# Editing a nanobody against NsrR

The target is the HTH-type transcriptional repressor NsrR from Alphaproteobacteria.

Target sequence: MRLTAFTDFGLRALMRLAGEPGRLFTTDEIAREFGISRHHLTKVIRELGAAGIVVTQRGSGGGFRLARAPEGISIGEIVRLLENRQALAECFRADGGACVLTPDCRLKGRLAAAREIFLAELDRSTLADCAYPARTDKLEELAG

Starting nanobody, numbered sequentially along the chain: EVQLVESGGGLVQAGGSLRLSCVASGIISSINVMAWYRQPPGNERDWVATIYPSKTRYADSVKGRFTVSRDNAKNTLYLQMNSLEPEDTATYYCWDLNRRIWGQGTLVTVSS

Structure prediction before any mutation:
């Protein structure tokens, strides 16, 4: 399984935001730091905003920030949100694809189950666990 | 087209309890990630809780007082709210991640 560039960019941006919760960031800032497309990042931020993951502010001094504590955002949640536009295989398309075995395809059922296991494992991790740079409270926890 | 309809809001005294429901209409899909958010008057929408296929997460402000559950046979998400405080006054919204839709909201008012 391969994550799309859209999801990869979203995860990178969110890890950076999780490193400084509450801070406003600009698309230019994040794009420059990670060497990613400003255009794609803008689309990612719009999607995250619509889902209540980030909050945007307009105008001078504007930007975007996390709308939720990083400890409350699962990695699996983000992957589901940003990958939901991709069919795992042809038969997973809304129209059933061109596969002559649909709807009775036993392989489709097995692939769906495997995908759910992959996502469920990611639900065990939070954005806080992957923050960049590592958060001070996370370092204190490890030290204690 | 699927819609989410919240209900169960109302006026309740501090210390009281209330159970909210969010009923999905239309075509039933398999296990979803769903959430509750709330918007206090004049404020931004705040996250309350998210339910995943095998896990639930809560905002610190509601841990121990609120419980999310669901009944997949009825396409219904629940929010049980106990030990309510005036600060819990808000319009509560249901979010379905897989369908990318918000409900219309149900108002909860907690009086002192």
């Amino acid at each position: 399984m391969r994550l799309t560039a859209f999801t990869d960019f979203g995860l990178r941006a969110l890890m950076r935001l999780a490193g400084e919760p509450g801070r406003l960031f600009t698309t230019d800032e994040i794009a420059r730091e990670f060497g990613i497309s400003r255009h794609h990042l803008t689309k990612v931020i719009r999607e995250l905003g619509a889902a209540g993951i980030v909050v945007t502010q307009r105008g001078s001094g504007g930007g975007f920030r996390l709308a939720r504590a990083p400890e409350g955002i699962s990695i699996g949640e983000i992957v589901r949100l940003l990958e939901n536009r991709q069919a795992l295989a042809e038969c997973f398309r809304a129209d059933g694809g061109a596969c002559v075995l649909t709807p009775d395809c036993r392989l489709k059922g097995r692939l769906a189950a495997a995908r759910e296991i992959f996502l469920a494992e990611l639900d065990r991790s939070t954005l806080a666990d992957c923050a960049y740079p590592a958060r001070t409270d996370k370092l204190e926890e490890l030290a204690g | 087209e699927v819609q989410l309809v919240e209900s169960g809001g109302g006026l309740v005294q501090a210390g009281g309890s209330l159970r909210l429901s969010c009923v999905a209409s239309g075509i039933i899909s398999s296990i979803n990630v769903m959430a509750w958010y709330r918007q206090p008057p004049g404020n931004e929408r705040d996250w309350v809780a998210t339910i995943y296929p095998s896990k639930t997460r809560y905002a610190d402000s509601v841990k121990g007082r609120f419980t999310v559950s669901r009944d997949n046979a009825k396409n219904t998400l629940y929010l049980q709210m106990n030990s309510l405080e005036p600060e819990d006054t808000a319009t509560y919204y249901c979010w379905d991640l897989n369908r990318r839709i918000w409900g219309q909201g149900t108002l909860v008012t907690v009086s002192s």

All structures and effects on binding described here are computer predictions, not laboratory measurements.

Step 1. What happens if the binder changes Y to H at position 52 in CDR2 and N to D at position 98 in CDR3? Prediction: The variant scores far below the starting design, which remains the working design. Y52 lies against target S74, E77 and D123 and hydrogen-bonds to E77, while N98 makes a backbone hydrogen bond to target N84. Histidine may be too short to stand in for tyrosine, but the variant has no reliable pose in which to check.

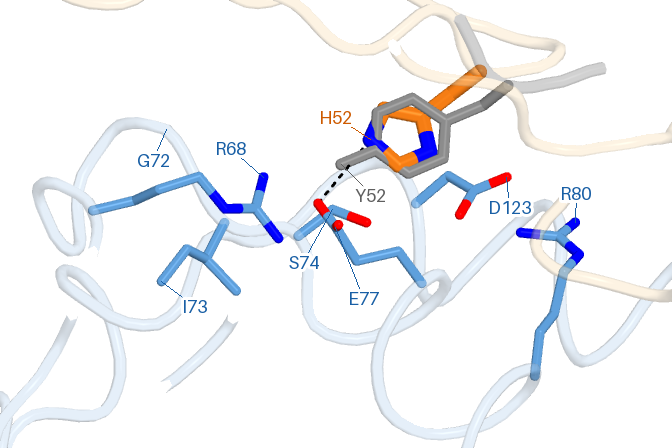
Y to H at binder position 52 near target S74, E77 and D123, with the old side chain gray, the new one orange and target residues blue. The close-ups each come from a single predicted structure, whose polar contacts are dashed; the description keeps to bonds found in a majority of the models.

Step 2. How does the binder fare with V to Y at position 33, P to W at position 53 and R to N at position 100? Prediction: It is a much poorer predicted binder, with no dependable placement. V33 in CDR1 rests on target R80, which P53 only grazes, so large rings could crowd that spot. R100 in CDR3 forms a salt bridge with target E47, which neutral asparagine cannot do.

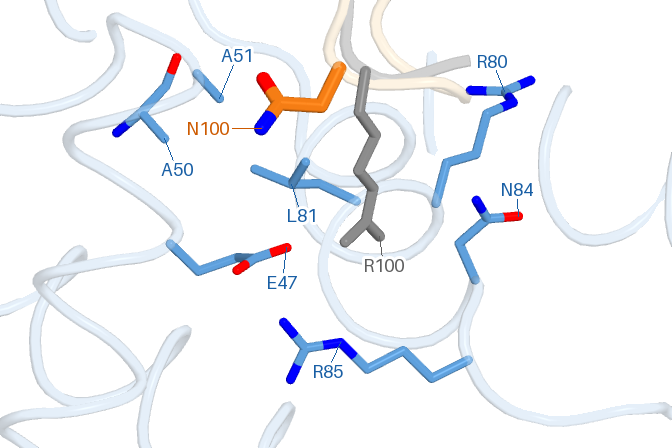
R to N at position 100, overlaid on the working design's pose, with target E47, L81 and N84.

Step 3. What about P to N at position 53 with L to R at position 97? Prediction: This pair scores far below the working design. L97 in CDR3 nestles against target E77, R80 and L81. Arginine might pair with E77, but it also brings positive charge toward R80, and asparagine removes proline's constraint on CDR2. With the pose uncertain, either could be responsible.

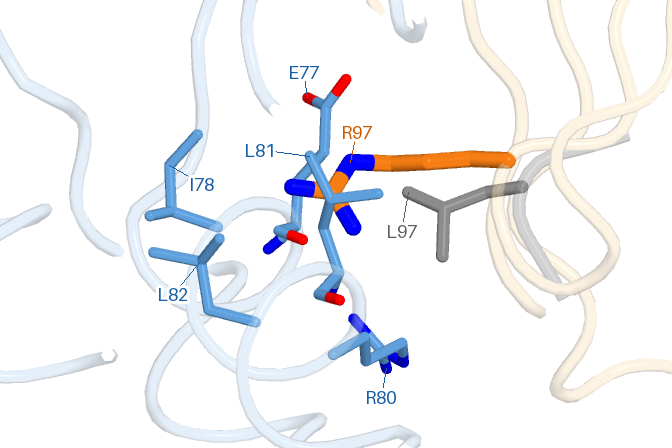
L to R at position 97, overlaid on the working design's pose, with target E77, R80 and L81.

Step 4. Suppose the edits are P to H at position 53, R to K at position 57 and R to S at position 100: what follows? Prediction: A far poorer predicted binder results, and it cannot be placed with confidence. R57 in CDR2 touches target G72 and hydrogen-bonds to the backbone of target D123. Lysine keeps the charge but lacks arginine's flat, hydrogen-bonding tip, while S100 gives up the charge facing target E47.

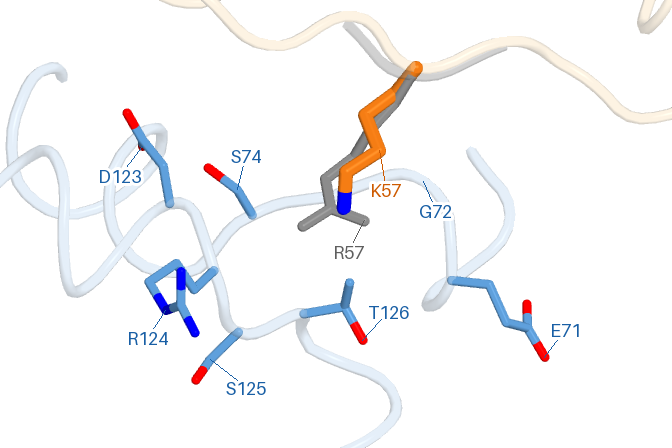
R to K at position 57, overlaid on the working design's pose, with target G72, S74 and D123.

Step 5. Where does the binder land with Y to G at position 52 and R to K at both positions 57 and 100? Prediction: It scores far below the working design, without a trustworthy pose. The positive charges survive, but glycine removes the whole side chain that meets target S74, E77 and D123. That is a plausible cause, though the lysines are not tested separately.

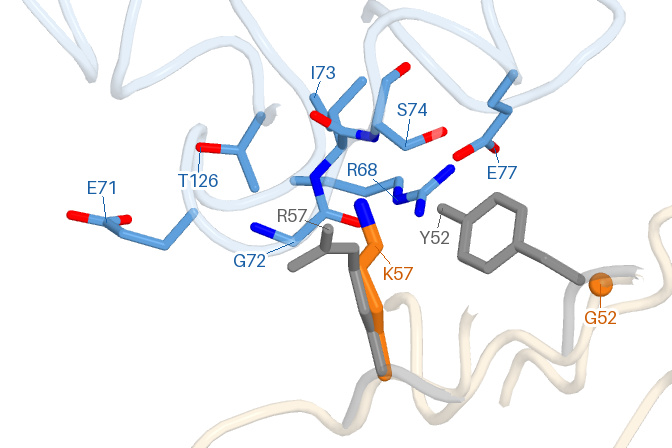
R to K at position 57 and Y to G at position 52, overlaid on the working design's pose, with target G72, S74 and E77.

Step 6. What comes of I to L at position 31 in CDR1 and K to L at position 55 in CDR2? Prediction: The variant scores above the working design and replaces it. I31 has no consistent contact, whereas L31 reaches target E116. K55 only brushes target D123, whereas L55 settles against D123 and R124. Framework Y37 also gains a hydrogen bond to target R68. Leucine probably suits these charged neighbors by lying along their carbon stems, though the edits share the credit.

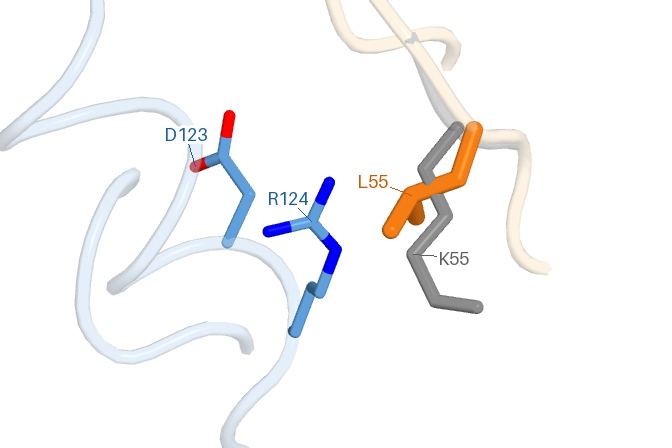
K to L at position 55, with target D123 and R124.

Step 7. What is the effect of Y to F at position 52 plus L to F at position 97? Prediction: The result is a much poorer predicted binder with an unreliable pose. In the working design, Y52 hydrogen-bonds to target S74 and E77, and phenylalanine keeps the ring but drops the hydroxyl. F97 may also fit awkwardly in leucine's place beside target R80 and L81.

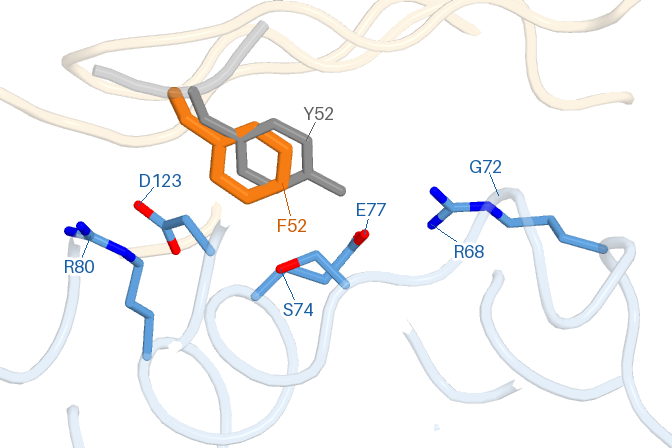
Y to F at position 52, with target S74, E77 and D123.

Step 8. And if Y to F at position 52 comes with L to D at position 97 and R to A at position 100? Prediction: The combination scores far below the working design, and no clear pose emerges. Besides the missing hydroxyl, D97 would put negative charge near target E77 in place of a nonpolar contact. Alanine cannot reproduce the side-chain bonds of R100 to target E47 and N84.

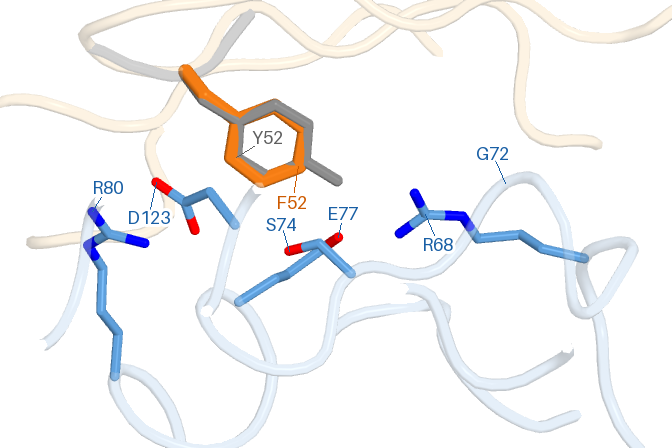
Y to F at position 52, overlaid on the working design's pose, with target S74, E77 and R80.

Step 9. How do Y to D at position 52 and L to I at position 55 play out? Prediction: They give a far poorer predicted binder whose placement is uncertain. Aspartate would sit near the acidic target residues E77 and D123, so repulsion is a reasonable guess. Isoleucine branches closer to the backbone than leucine, which could alter the fit against target D123 and R124.

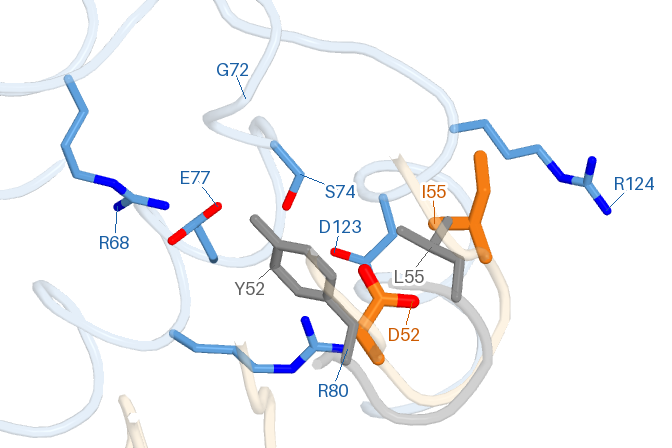
Y to D at position 52 and L to I at position 55, with target E77, D123 and R124.

Step 10. What if CDR2 takes Y to H at position 52, L to S at position 55 and R to K at position 57? Prediction: The variant scores far below the working design. Y52, L55 and R57 all meet target D123, and each replacement is smaller. The loop may lose its hold on that patch, but no reliable pose confirms it.

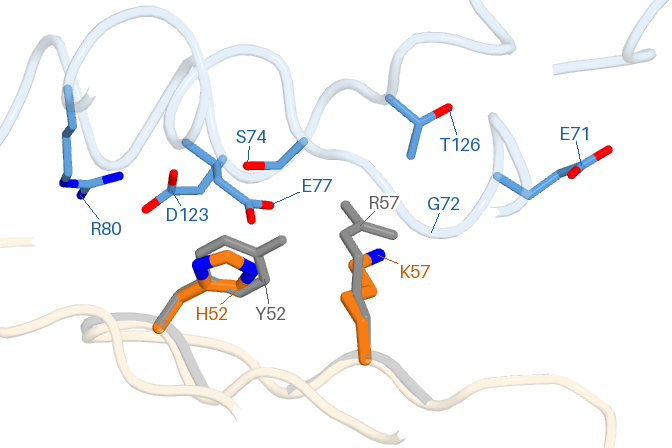
Y to H at position 52 and R to K at position 57, overlaid on the working design's pose, with target G72, E77 and D123.

Step 11. What should we expect from P to E at position 53 and L to Y at position 55? Prediction: This is a much poorer predicted binder, with no settled pose. P53 now rests on target R80. Glutamate could in principle pair with that arginine, but losing proline may loosen the loop, and Y55 adds bulk beside target D123 and R124.

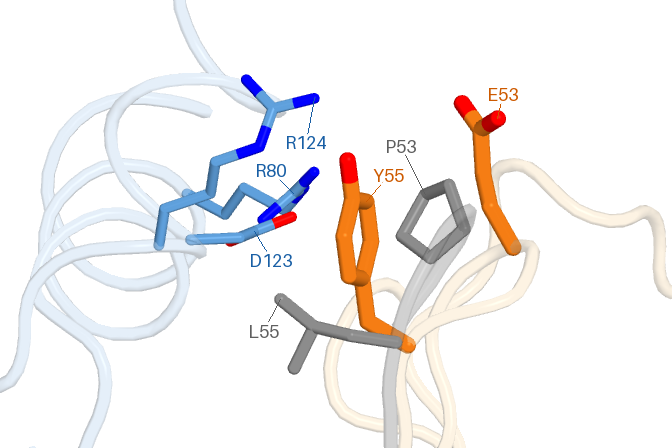
L to Y at position 55 and P to E at position 53, overlaid on the working design's pose, with target R80, D123 and R124.

Step 12. How does the design respond to T to P at position 56 and R to G at position 100? Prediction: It scores far below the working design and lacks a convincing pose. T56 has no lasting target contact, but proline could distort the CDR2 backbone between L55 and R57. Glycine removes the side chain that reaches target E47, L81 and N84.

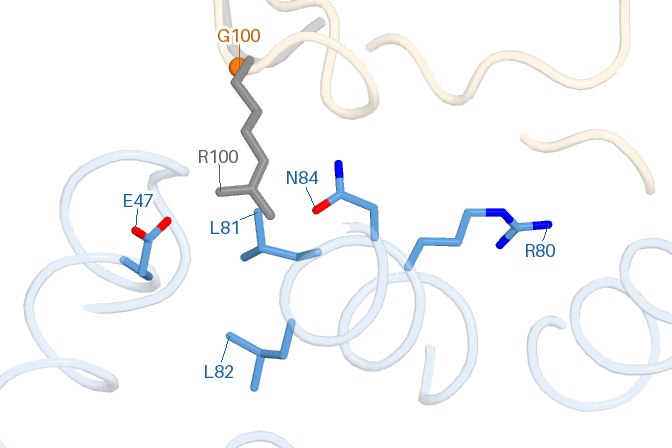
R to G at position 100, overlaid on the working design's pose, with target E47, L81 and N84.

Step 13. What follows from L to T at position 31 and L to K at position 55? Prediction: The variant scores about level with the working design, which is retained. T31 still meets target E116, but K55 only skims target D123 and R124, and binder L97 loses touch with target L81. Since restoring lysine costs little here, the gain in step 6 may owe more to the E116 contact than to L55.

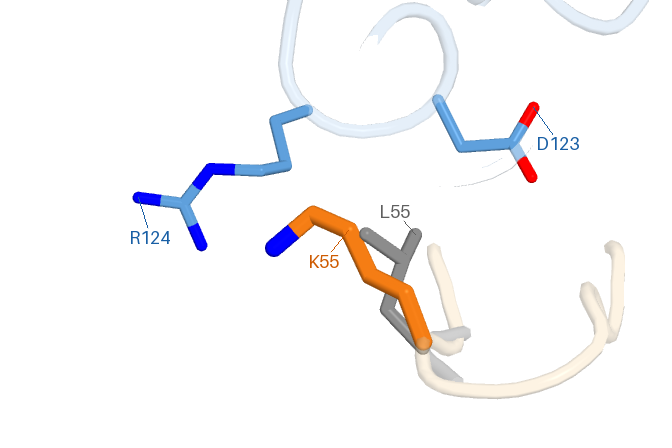
L to K at position 55, with target D123 and R124.

Step 14. What do Y to F at position 52, R to H at position 57 and R to W at position 100 do together? Prediction: They make a far poorer predicted binder that cannot be reliably positioned. F52 lacks the hydroxyl for target S74 and E77, H57 may fall short of the target D123 backbone, and W100 offers target E47 no charge. Rings are probably poor substitutes for these polar groups.

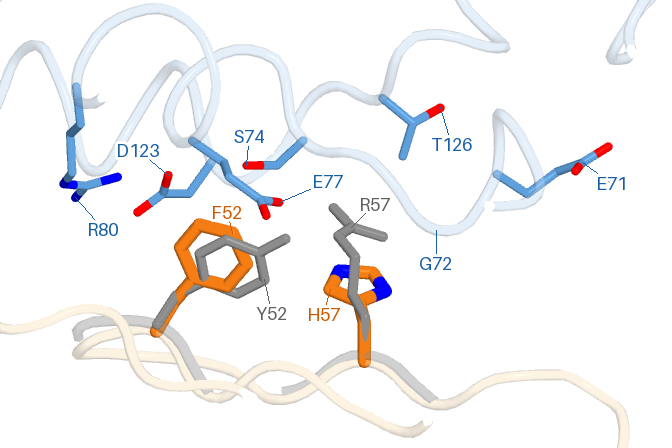
Y to F at position 52 and R to H at position 57, overlaid on the working design's pose, with target S74, E77 and D123.

Step 15. Where do Y to A at position 52, L to I at position 55 and W to R at position 95 lead? Prediction: The variant scores far below the working design, with its pose in doubt. W95 in CDR3 covers target A51, a small nonpolar residue with no charge to complement arginine. Alanine also strips away the ring and hydroxyl of Y52, so the cause cannot be narrowed to one edit.

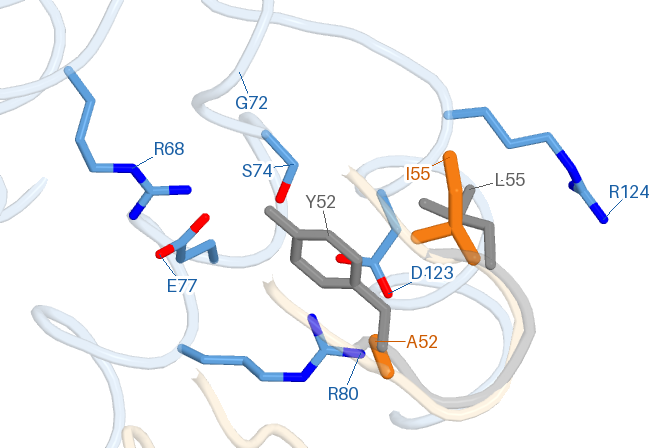
Y to A at position 52 and L to I at position 55, overlaid on the working design's pose, with target S74, E77 and R124.

Step 16. What is the result of L to Y at position 55 with L to I at position 97? Prediction: It is a much poorer predicted binder. Y55 keeps leucine's contact with target D123 and R124 and adds hydrogen bonds to their backbone, and binder R57 reaches target T126. However, I97 retains target E77 while losing R80 and L81. In the framework, Y37 stops packing against target G52, and W102 loses its hydrogen bond to the target A50 backbone. These losses appear to outweigh the local gains.

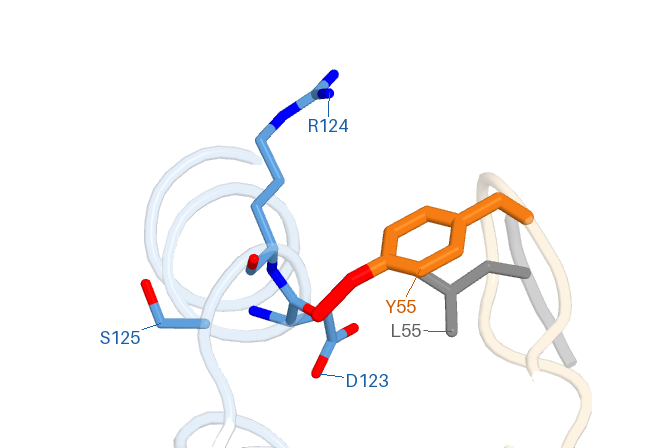
L to Y at position 55, with target D123, R124 and S125.

Step 17. What happens with S to T at position 54, R to N at position 99 and R to K at position 100? Prediction: The variant scores above the working design and takes its place. T54 in CDR2 lightly touches target A120 and R124, where serine has no regular contact, and position 99 has none before or after. K100 keeps the salt bridge to target E47 but gives up L81 and N84, while binder R57 gains a hydrogen bond to target S74. The contacts do not clearly explain the gain, but they suggest that charge is what matters at position 100.

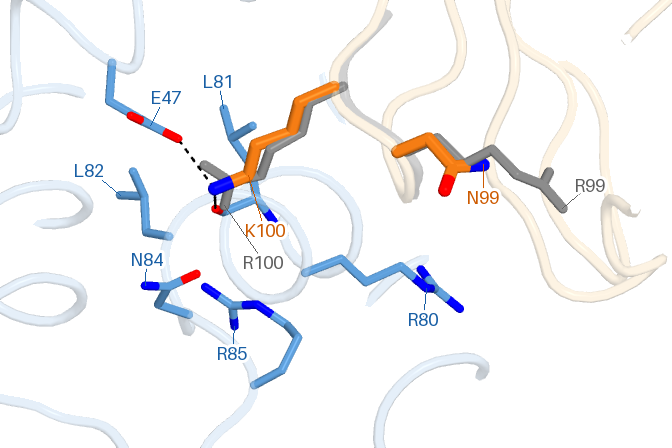
R to K at position 100 and R to N at position 99, with target E47, L81 and N84.

The best design overall carries the edits of steps 6 and 17. It is a far better predicted binder than the start, and its interface is modelled with confidence.

Final sequence: EVQLVESGGGLVQAGGSLRLSCVASGIISSLNVMAWYRQPPGNERDWVATIYPTLTRYADSVKGRFTVSRDNAKNTLYLQMNSLEPEDTATYYCWDLNNKIWGQGTLVTVSS

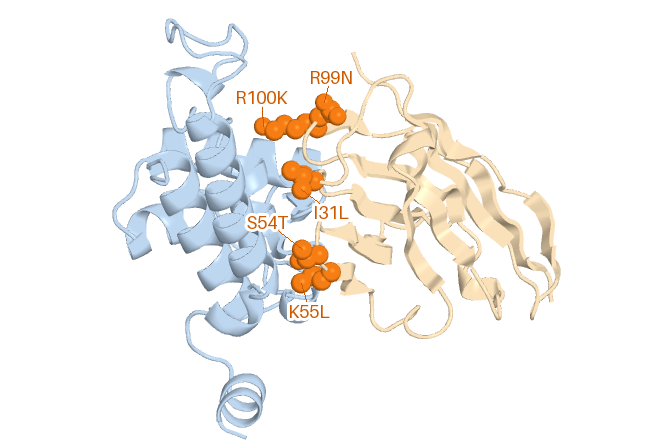
The whole final complex, with the target pale blue, the binder pale orange and side chains that differ from the start as orange spheres.

What, then, does this target want? The predictions favor a CDR2 with tyrosine at position 52, offering a ring and a hydroxyl to target S74 and E77, proline at 53 against target R80, and arginine at 57 reaching target S74 and the backbone of D123 and R124. In CDR3 they favor leucine at 97 against target E77, R80 and L81, tryptophan at 95 over target A51, and a positive charge at 100 for target E47. In CDR1, V33 meets target R80, and leucine or threonine at 31 meets target E116. Position 55 accepts leucine or lysine in the combinations tried.

The framework also carries the modelled interface, although these positions are never edited: binder Y37, W47 and nearby CDR2 residue T50 gather around target R68, binder E44 pairs with target R65, and binder W102 bonds to the target A50 backbone.

The predictions argue against replacing binder Y52, P53, R57 or L97, removing the charge at position 100, or gaining local hydrogen bonds at the expense of contacts elsewhere. Because every step combines edits, these preferences are inferences from recurring patterns.